Nanobody mutations against a BACON domain-containing protein

The target is a BACON domain-containing protein from Rikenellaceae, and the sequence used may be a single domain of it. The site consists of strands and loops, with several acidic side chains and a nearby arginine.

Target sequence: MKLKLITKLILVVPLLLGGTACQKQTVSEVHDTVVIKTTLAAKTPATLVGGGTDQITISATSDWSLEGEDWFTIEPASGTKGVSESTITTQPNTTGADRIGTIRLNAGSYTSTYTFTQAGK

Starting nanobody: QVQLVESGGGLVQAGGSLKVSCAASGRASRLKFMAWFRQAPGKEREFVSGIKKDGTTYYADSVKGRFTISRDNTKNTVSLQMDSLKPEDTAVYYCAARSFSGSDSFSPRSFAYWGQGTQVTVSS

Folding the sequences together gives this model.
Amino acid sequence: MKLKLITKLILVVPLLLGGTACQKQTVSEVHDTVVIKTTLAAKTPATLVGGGTDQITISATSDWSLEGEDWFTIEPASGTKGVSESTITTQPNTTGADRIGTIRLNAGSYTSTYTFTQAGK
Amino acid sequence: QVQLVESGGGLVQAGGSLKVSCAASGRASRLKFMAWFRQAPGKEREFVSGIKKDGTTYYADSVKGRFTISRDNTKNTVSLQMDSLKPEDTAVYYCAARSFSGSDSFSPRSFAYWGQGTQVTVSS
């Protein structure tokens, strides 16, 4: 009798959780599941207006590749199953405004995106 | 996903010419930089030539003046015309690509996508 009531209450719960947490958690093993286990947060070297170098950790269950944007480099940009580290190097931000960098992870049929902000000043 | 497939390798006499081509498929329109690398037996994979989506070209000193890279953005292909070939040019030639154009780094590790390679053999 009451099996469907729980489903409808779940729809109300999202409204009560207005401050949704970012998806920066470790993902347990599943087929073709990967995660970037780092945050390029404000004031890390790669997020500063002058640019810099940071490390990110890739945990992958398959071979993987990374795509970025013109104003930063990723090395290595590909790798094999397991835990790997890639270096992100950002150029100085001469635009005068904050800019959002997007890193796309591919592994098998799985894709995921990770974003960070580089300060404009 | 991007797949790269090379073609056009083969055997040629010293002083001759050969053209290798690379076709990119999948999400290929996002490839800002495409390049050729080569690897001879017992040697490290080395950068040969690269080209940005805007047509800017780069050449290793050892091939400058003899090799010409070109790119067709509508077909997502890159080609390497190799003239005045020498026995030292004998290698497996690999097509490589990445989503960012930056900068002065031609390290193999900065390339996300690779072809299977095509053999070029220059006989003396």

Residues are numbered sequentially along each chain, with no antibody scheme. All structures, and the direction of every change in binding, are computed and have not been checked by experiment.

At the start, the binder's CDR1 forms salt bridges from Arg27 to target Glu67 and from Lys32 to target Asp70, while its Arg27 and Arg30 lie near the like-charged target Arg104. CDR3 runs along the target from Glu67 to Ala77, with hydrogen bonds that include binder Ser101 to Asp70 and binder Tyr113 to Glu67. All mutations are in the binder, each made on the best design so far.

Design 1. F100L, in CDR3, is computed to be unfavorable relative to the start. Binder Phe100 rests against target Thr73, and the leucine variant cannot be placed reliably. A flat aromatic ring may cover this strand better than a smaller, branched side chain.

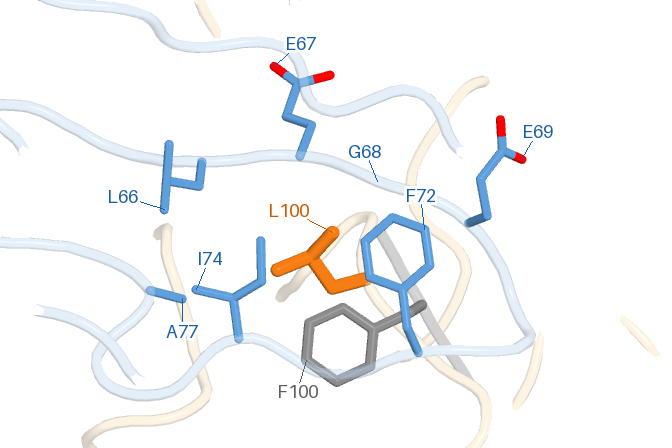
F100L, with the old side chain in gray, the new one in orange and target residues, including Glu69, Phe72 and Ile74, in blue. The close-ups each come from a single predicted structure, whose polar contacts are dashed; a bond that most other predictions lack is treated as absent in the text.

Design 2. S99R, in CDR3, is predicted to be damaging. Binder Ser99 lies against target Glu67 and hydrogen-bonds to the backbone of Gly68. Arginine could in principle pair with the glutamate, but no dependable complex emerges, perhaps because there is too little room.

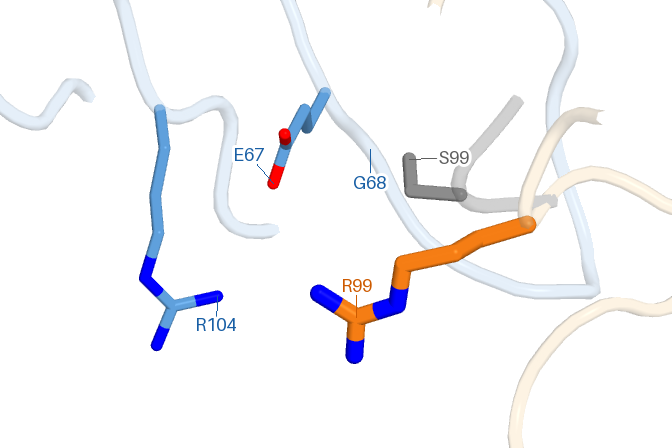
S99R beside target Glu67, Gly68 and Arg104.

Design 3. F100H with S107H, both in CDR3, is disfavored by the calculation. The pair replaces the phenyl ring on target Thr73 and the hydroxyl that hydrogen-bonds to target Glu75. Where the histidines would sit is uncertain, and either could be responsible.

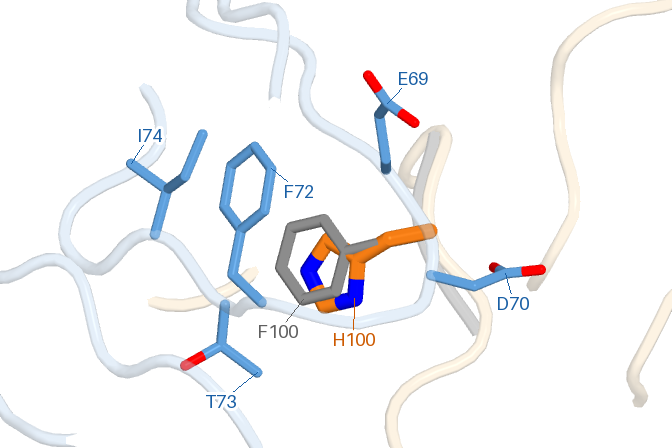
F100H, overlaid on the earlier design's pose, near target Asp70, Phe72, Thr73 and Ile74.

Design 4. S110D, in CDR3, is computed to be unfavorable. Binder Ser110 only grazes target Ile74, Glu75 and Ala77. The variant's placement is unresolved, but repulsion between the new carboxylate and Glu75 is a plausible cost.

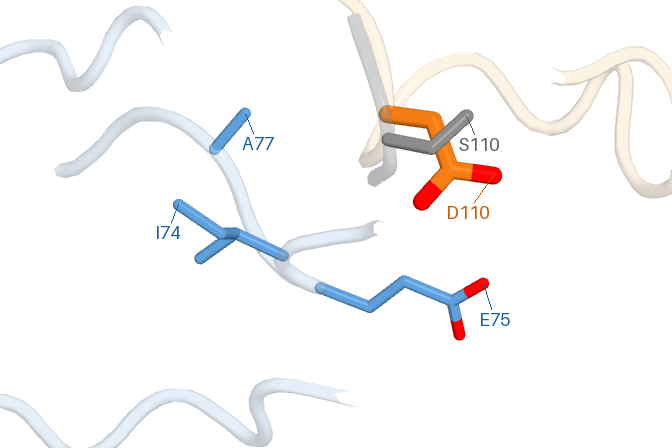
S110D with target Ile74, Glu75 and Ala77.

Design 5. The calculation disfavors R109A, in CDR3, so the start remains the best design so far. Binder Arg109 lies across target Glu75 and Pro76, and its backbone hydrogen-bonds to that of Ala77. Alanine could keep a backbone bond, yet it gives no reliable pose, suggesting that the long, positive side chain matters.

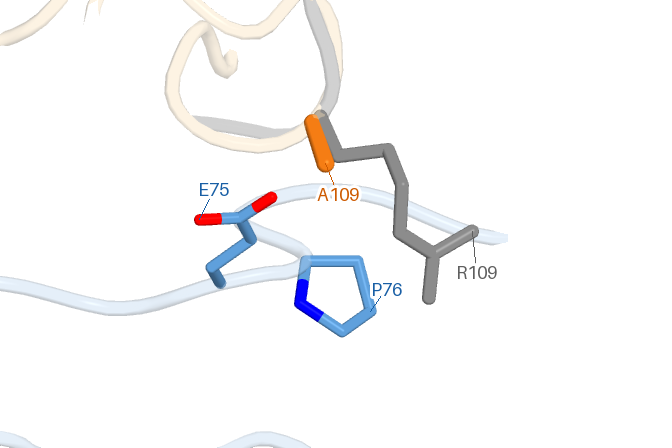
R109A, superimposed on the earlier design's pose, beside target Glu75 and Pro76.

Design 6. R30H in CDR1 with F111N in CDR3 is predicted to be advantageous, and both are carried forward. Binder Arg30 sits near target Arg104, whereas His30 rests on target Glu67 and hydrogen-bonds to it. A mostly neutral ring may ease the repulsion. Binder Phe111 only brushes target Ala77 and Ser78, while Asn111 bonds to Ser78 through its backbone. Binder Ala112 loses its contact with Ala77. This design alone cannot apportion the gain.

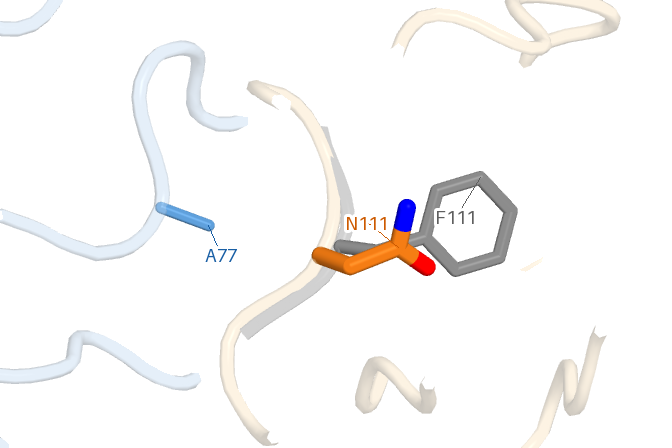
F111N next to target Ala77.

Design 7. R27G, in CDR1, is predicted to be severely damaging compared with design 6. Binder Arg27 forms a salt bridge with target Glu67 and leans on target Arg104 despite their like charges. Glycine can offer neither interaction, which probably explains why the variant has no convincing placement.

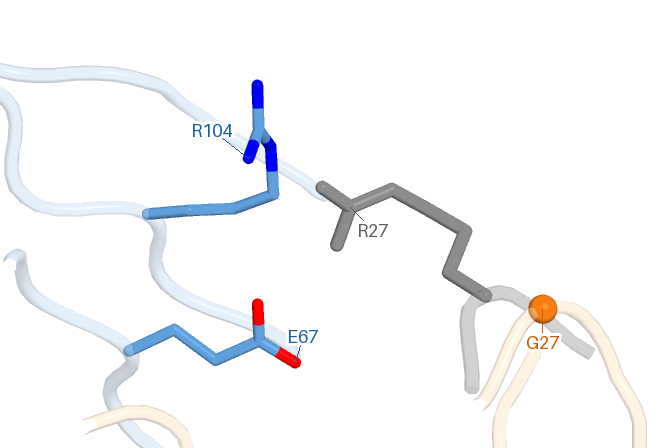
R27G with target Glu67 and Arg104.

Design 8. S110I is strongly disfavored by the calculation. The serine's faint contacts with target Ile74, Glu75 and Ala77 do not explain so large a loss, and the isoleucine complex is uncertain. Since aspartate also loses, this position may need a small, neutral residue.

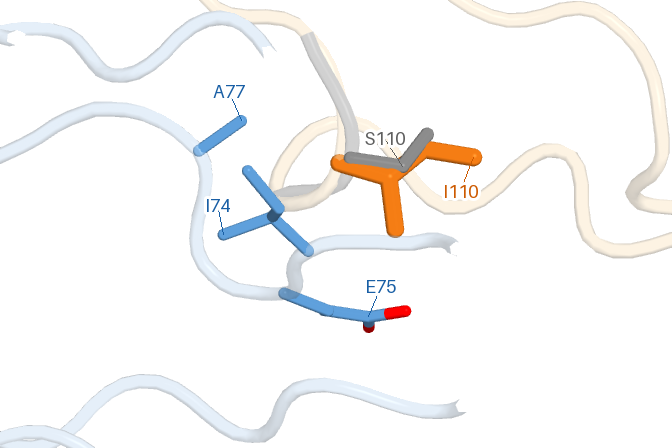
S110I, overlaid on the earlier design's pose, with target Ile74, Glu75 and Ala77.

Design 9. S99L is computed to be highly unfavorable. Leucine lacks the hydroxyl that bonds to the backbone of target Gly68, and it adds bulk beside Glu67. Its own contacts cannot be trusted, but together with S99R the result suggests a tight spot suited to serine.

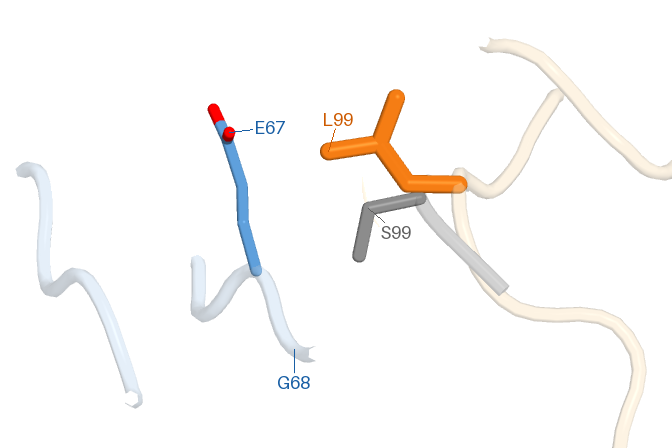
S99L beside target Glu67 and Gly68.

Design 10. R27K is predicted to be damaging, though less so than R27G. Lysine keeps the positive charge that complements target Glu67, yet the binder is not securely placed. Arginine's flat guanidinium group may be better at pairing with Glu67 while lying against target Arg104.

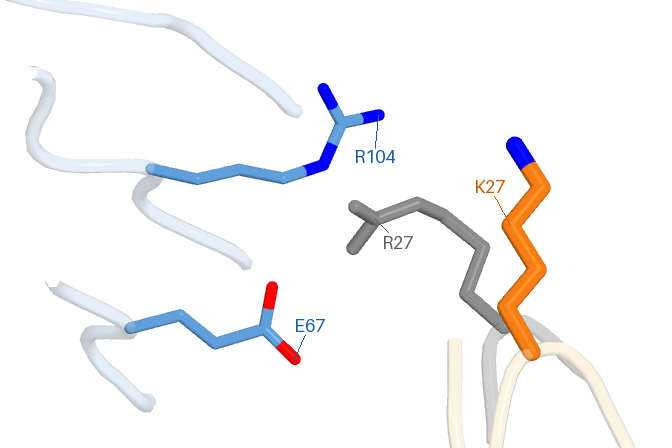
R27K near target Glu67 and Arg104.

Design 11. R27W with S105Y, in CDR1 and CDR3 respectively, is computed to be very unfavorable. Tryptophan cannot form the salt bridge to target Glu67, and tyrosine enlarges a residue that only skims target Glu75. No credible pose results. Loss of the arginine fits the other results at position 27, but the tyrosine may also contribute.

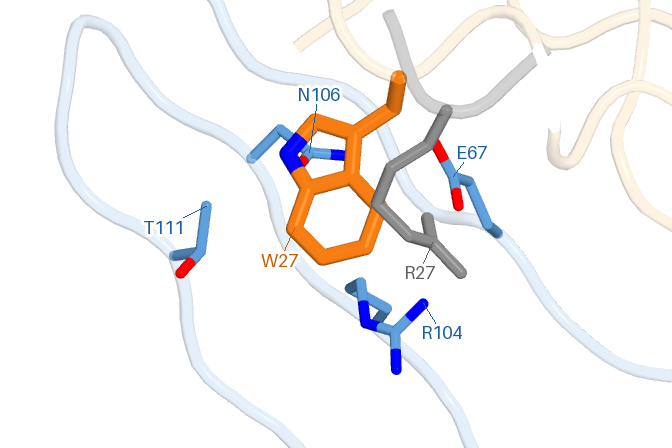
R27W among target Glu67, Arg104, Asn106 and Thr111.

Design 12. N111F is favored by the calculation and gives the best design so far. The restored phenylalanine keeps the backbone hydrogen bond to target Ser78, so that bond does not require asparagine. Elsewhere, binder Phe100 gains contact with target Asp70 and loses it with Ile74, a trade that does not clearly explain the gain. Only R30H now separates this design from the start, which identifies it as the useful mutation in design 6.

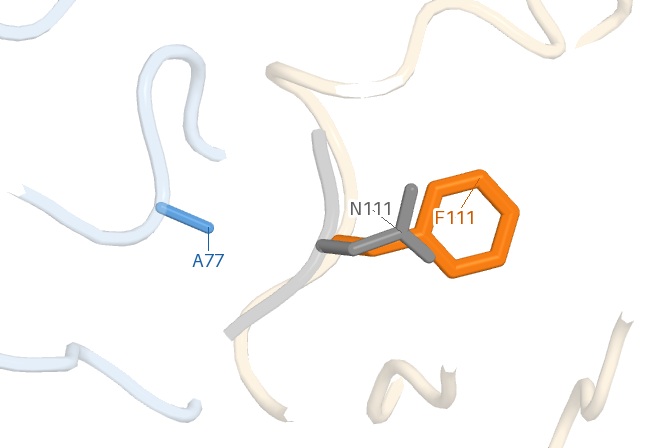
N111F next to target Ala77.

Design 13. F111V is predicted to be severely damaging against design 12. Binder Phe111 bonds to target Ser78 through its backbone, so its contacts do not account for the loss. The valine variant cannot be positioned with confidence, and its branching close to the backbone might disturb the loop.

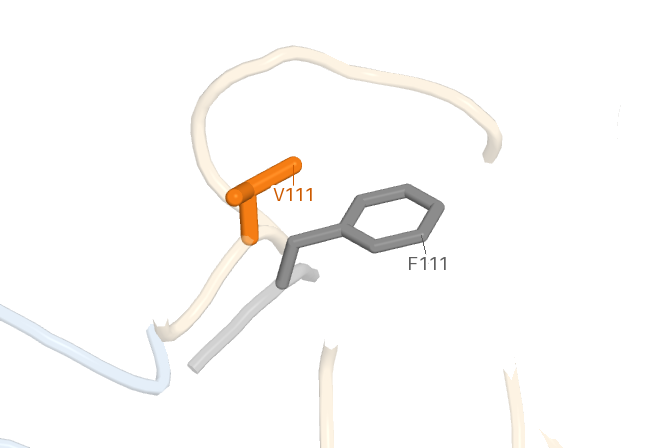
F111V, with no target residue near enough to be drawn.

Design 14. K32R with R109N is strongly disfavored by the calculation. By this stage binder Lys32 only just reaches target Asp70, while binder Arg109 still engages Glu75, Pro76 and Ala77. The new arrangement is uncertain. R109A makes the loss of Arg109 the likelier cause, although K32R is not tested alone.

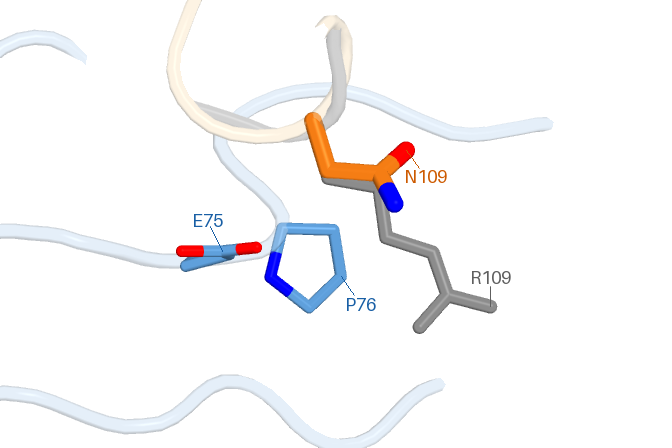
R109N, superimposed on the earlier design's pose, with target Glu75 and Pro76.

Design 15. S103V, in CDR3, is computed to be unfavorable. Binder Ser103 makes glancing contact with target Thr73, and valine makes no lasting contact at all. So small a difference explains little, and the cost may lie in the loop's conformation.

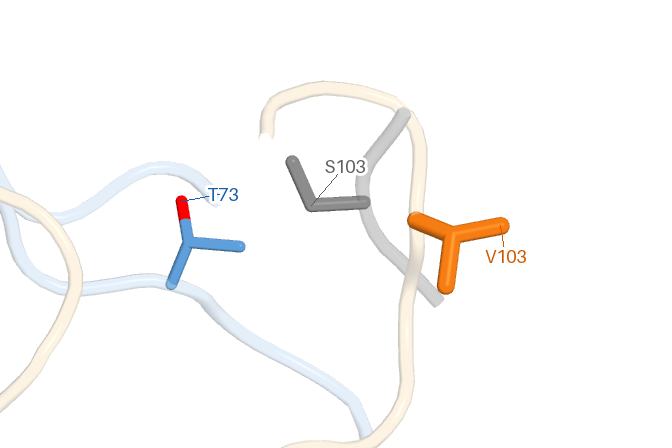
S103V near target Thr73.

Design 16. F100Y with F111L is predicted to be damaging. Binder Tyr100 retains the contacts with target Asp70 and Thr73 and adds Glu69, but Leu111 loses the bond to target Ser78, merely brushing it and Ala77. Binder Ser110 settles against target Glu75, while binder Ser101 loses a hydrogen bond to Asp70. The lost bonds may outweigh the added packing, but neither mutation can be singled out.

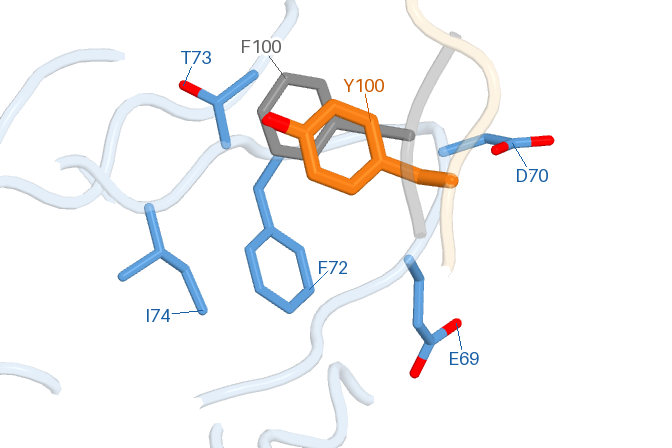
F100Y with target Glu69, Asp70, Phe72, Thr73 and Ile74.

Design 17. G102H, in CDR3, is predicted to be highly advantageous and is carried forward. Binder Gly102 scarcely meets target Asp70. His102 hydrogen-bonds to that residue's backbone and nestles against target Trp71, Phe72, Thr73 and Gln91, while binder Phe100 regains contact with Ile74. A ring that is both aromatic and polar appears well suited to this mixed patch, which glycine leaves uncovered.

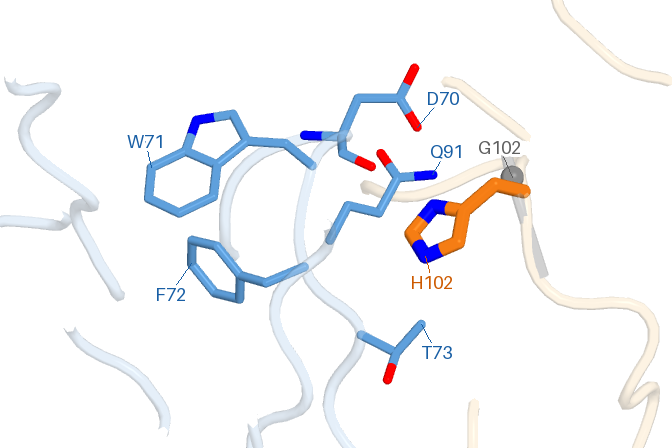
G102H with target Asp70, Trp71, Phe72, Thr73 and Gln91.

Design 18. D104P, in CDR3, is predicted to be tolerated, faring about the same as design 17, and is not kept. Neither aspartate nor proline makes persistent contact with the target, which is consistent with a position outside the interface.

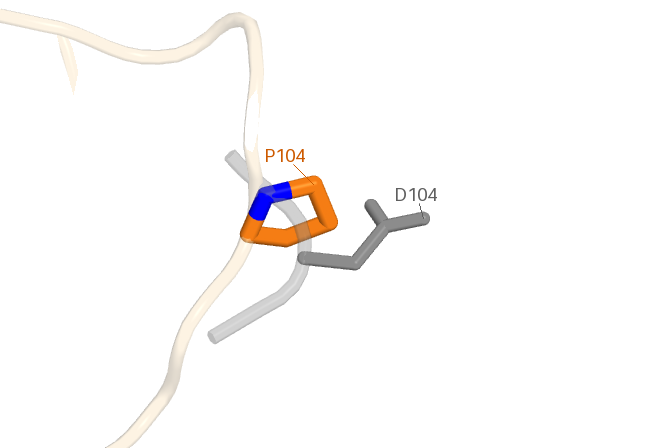
D104P, with no target residue close enough to show.

The best design overall is design 17, which carries R30H and G102H. It is computed to be far more favorable than the start, with moderate confidence in the modelled interface.

Final sequence: QVQLVESGGGLVQAGGSLKVSCAASGRASHLKFMAWFRQAPGKEREFVSGIKKDGTTYYADSVKGRFTISRDNTKNTVSLQMDSLKPEDTAVYYCAARSFSHSDSFSPRSFAYWGQGTQVTVSS

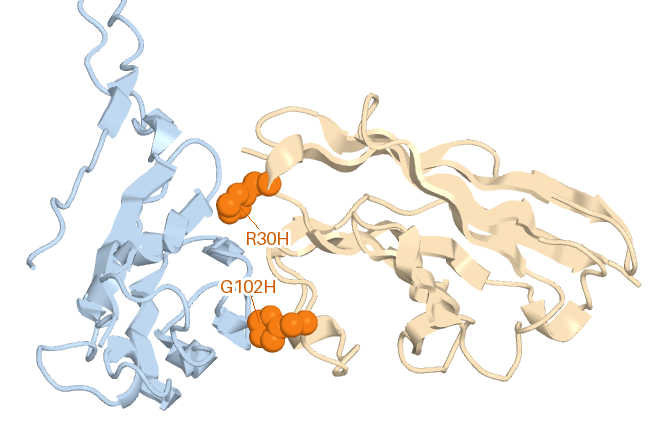
The whole final complex, with the target in pale blue, the binder in pale orange and the R30H and G102H side chains as orange spheres.

For this target, the predictions favor a CDR3 that combines ring packing with hydrogen bonds. Binder Phe100 covers target Asp70, Phe72, Thr73 and Ile74, and binder His102 extends that cover to Trp71 and Gln91. Next to them, the small hydroxyl side chains of binder Ser99 and Ser101 bond to the target's Gly68 backbone and to Asp70, respectively. Binder Arg109 lays a long, positive side chain over target Glu75 and Pro76, and phenylalanine is the preferred residue among those tried at binder position 111, even though its bond to Ser78 uses the backbone.

Around target Glu67 and Arg104, the predictions favor arginine at binder position 27 for the salt bridge, but histidine over arginine at 30, with binder Tyr113 bonding to Glu67 and Asn106. Positive charge appears most useful where it has an acidic partner. The calculations argue against replacing binder Arg27, Phe100 or Arg109, and against enlarging its serines at 99, 103 and 110, even where they make little contact.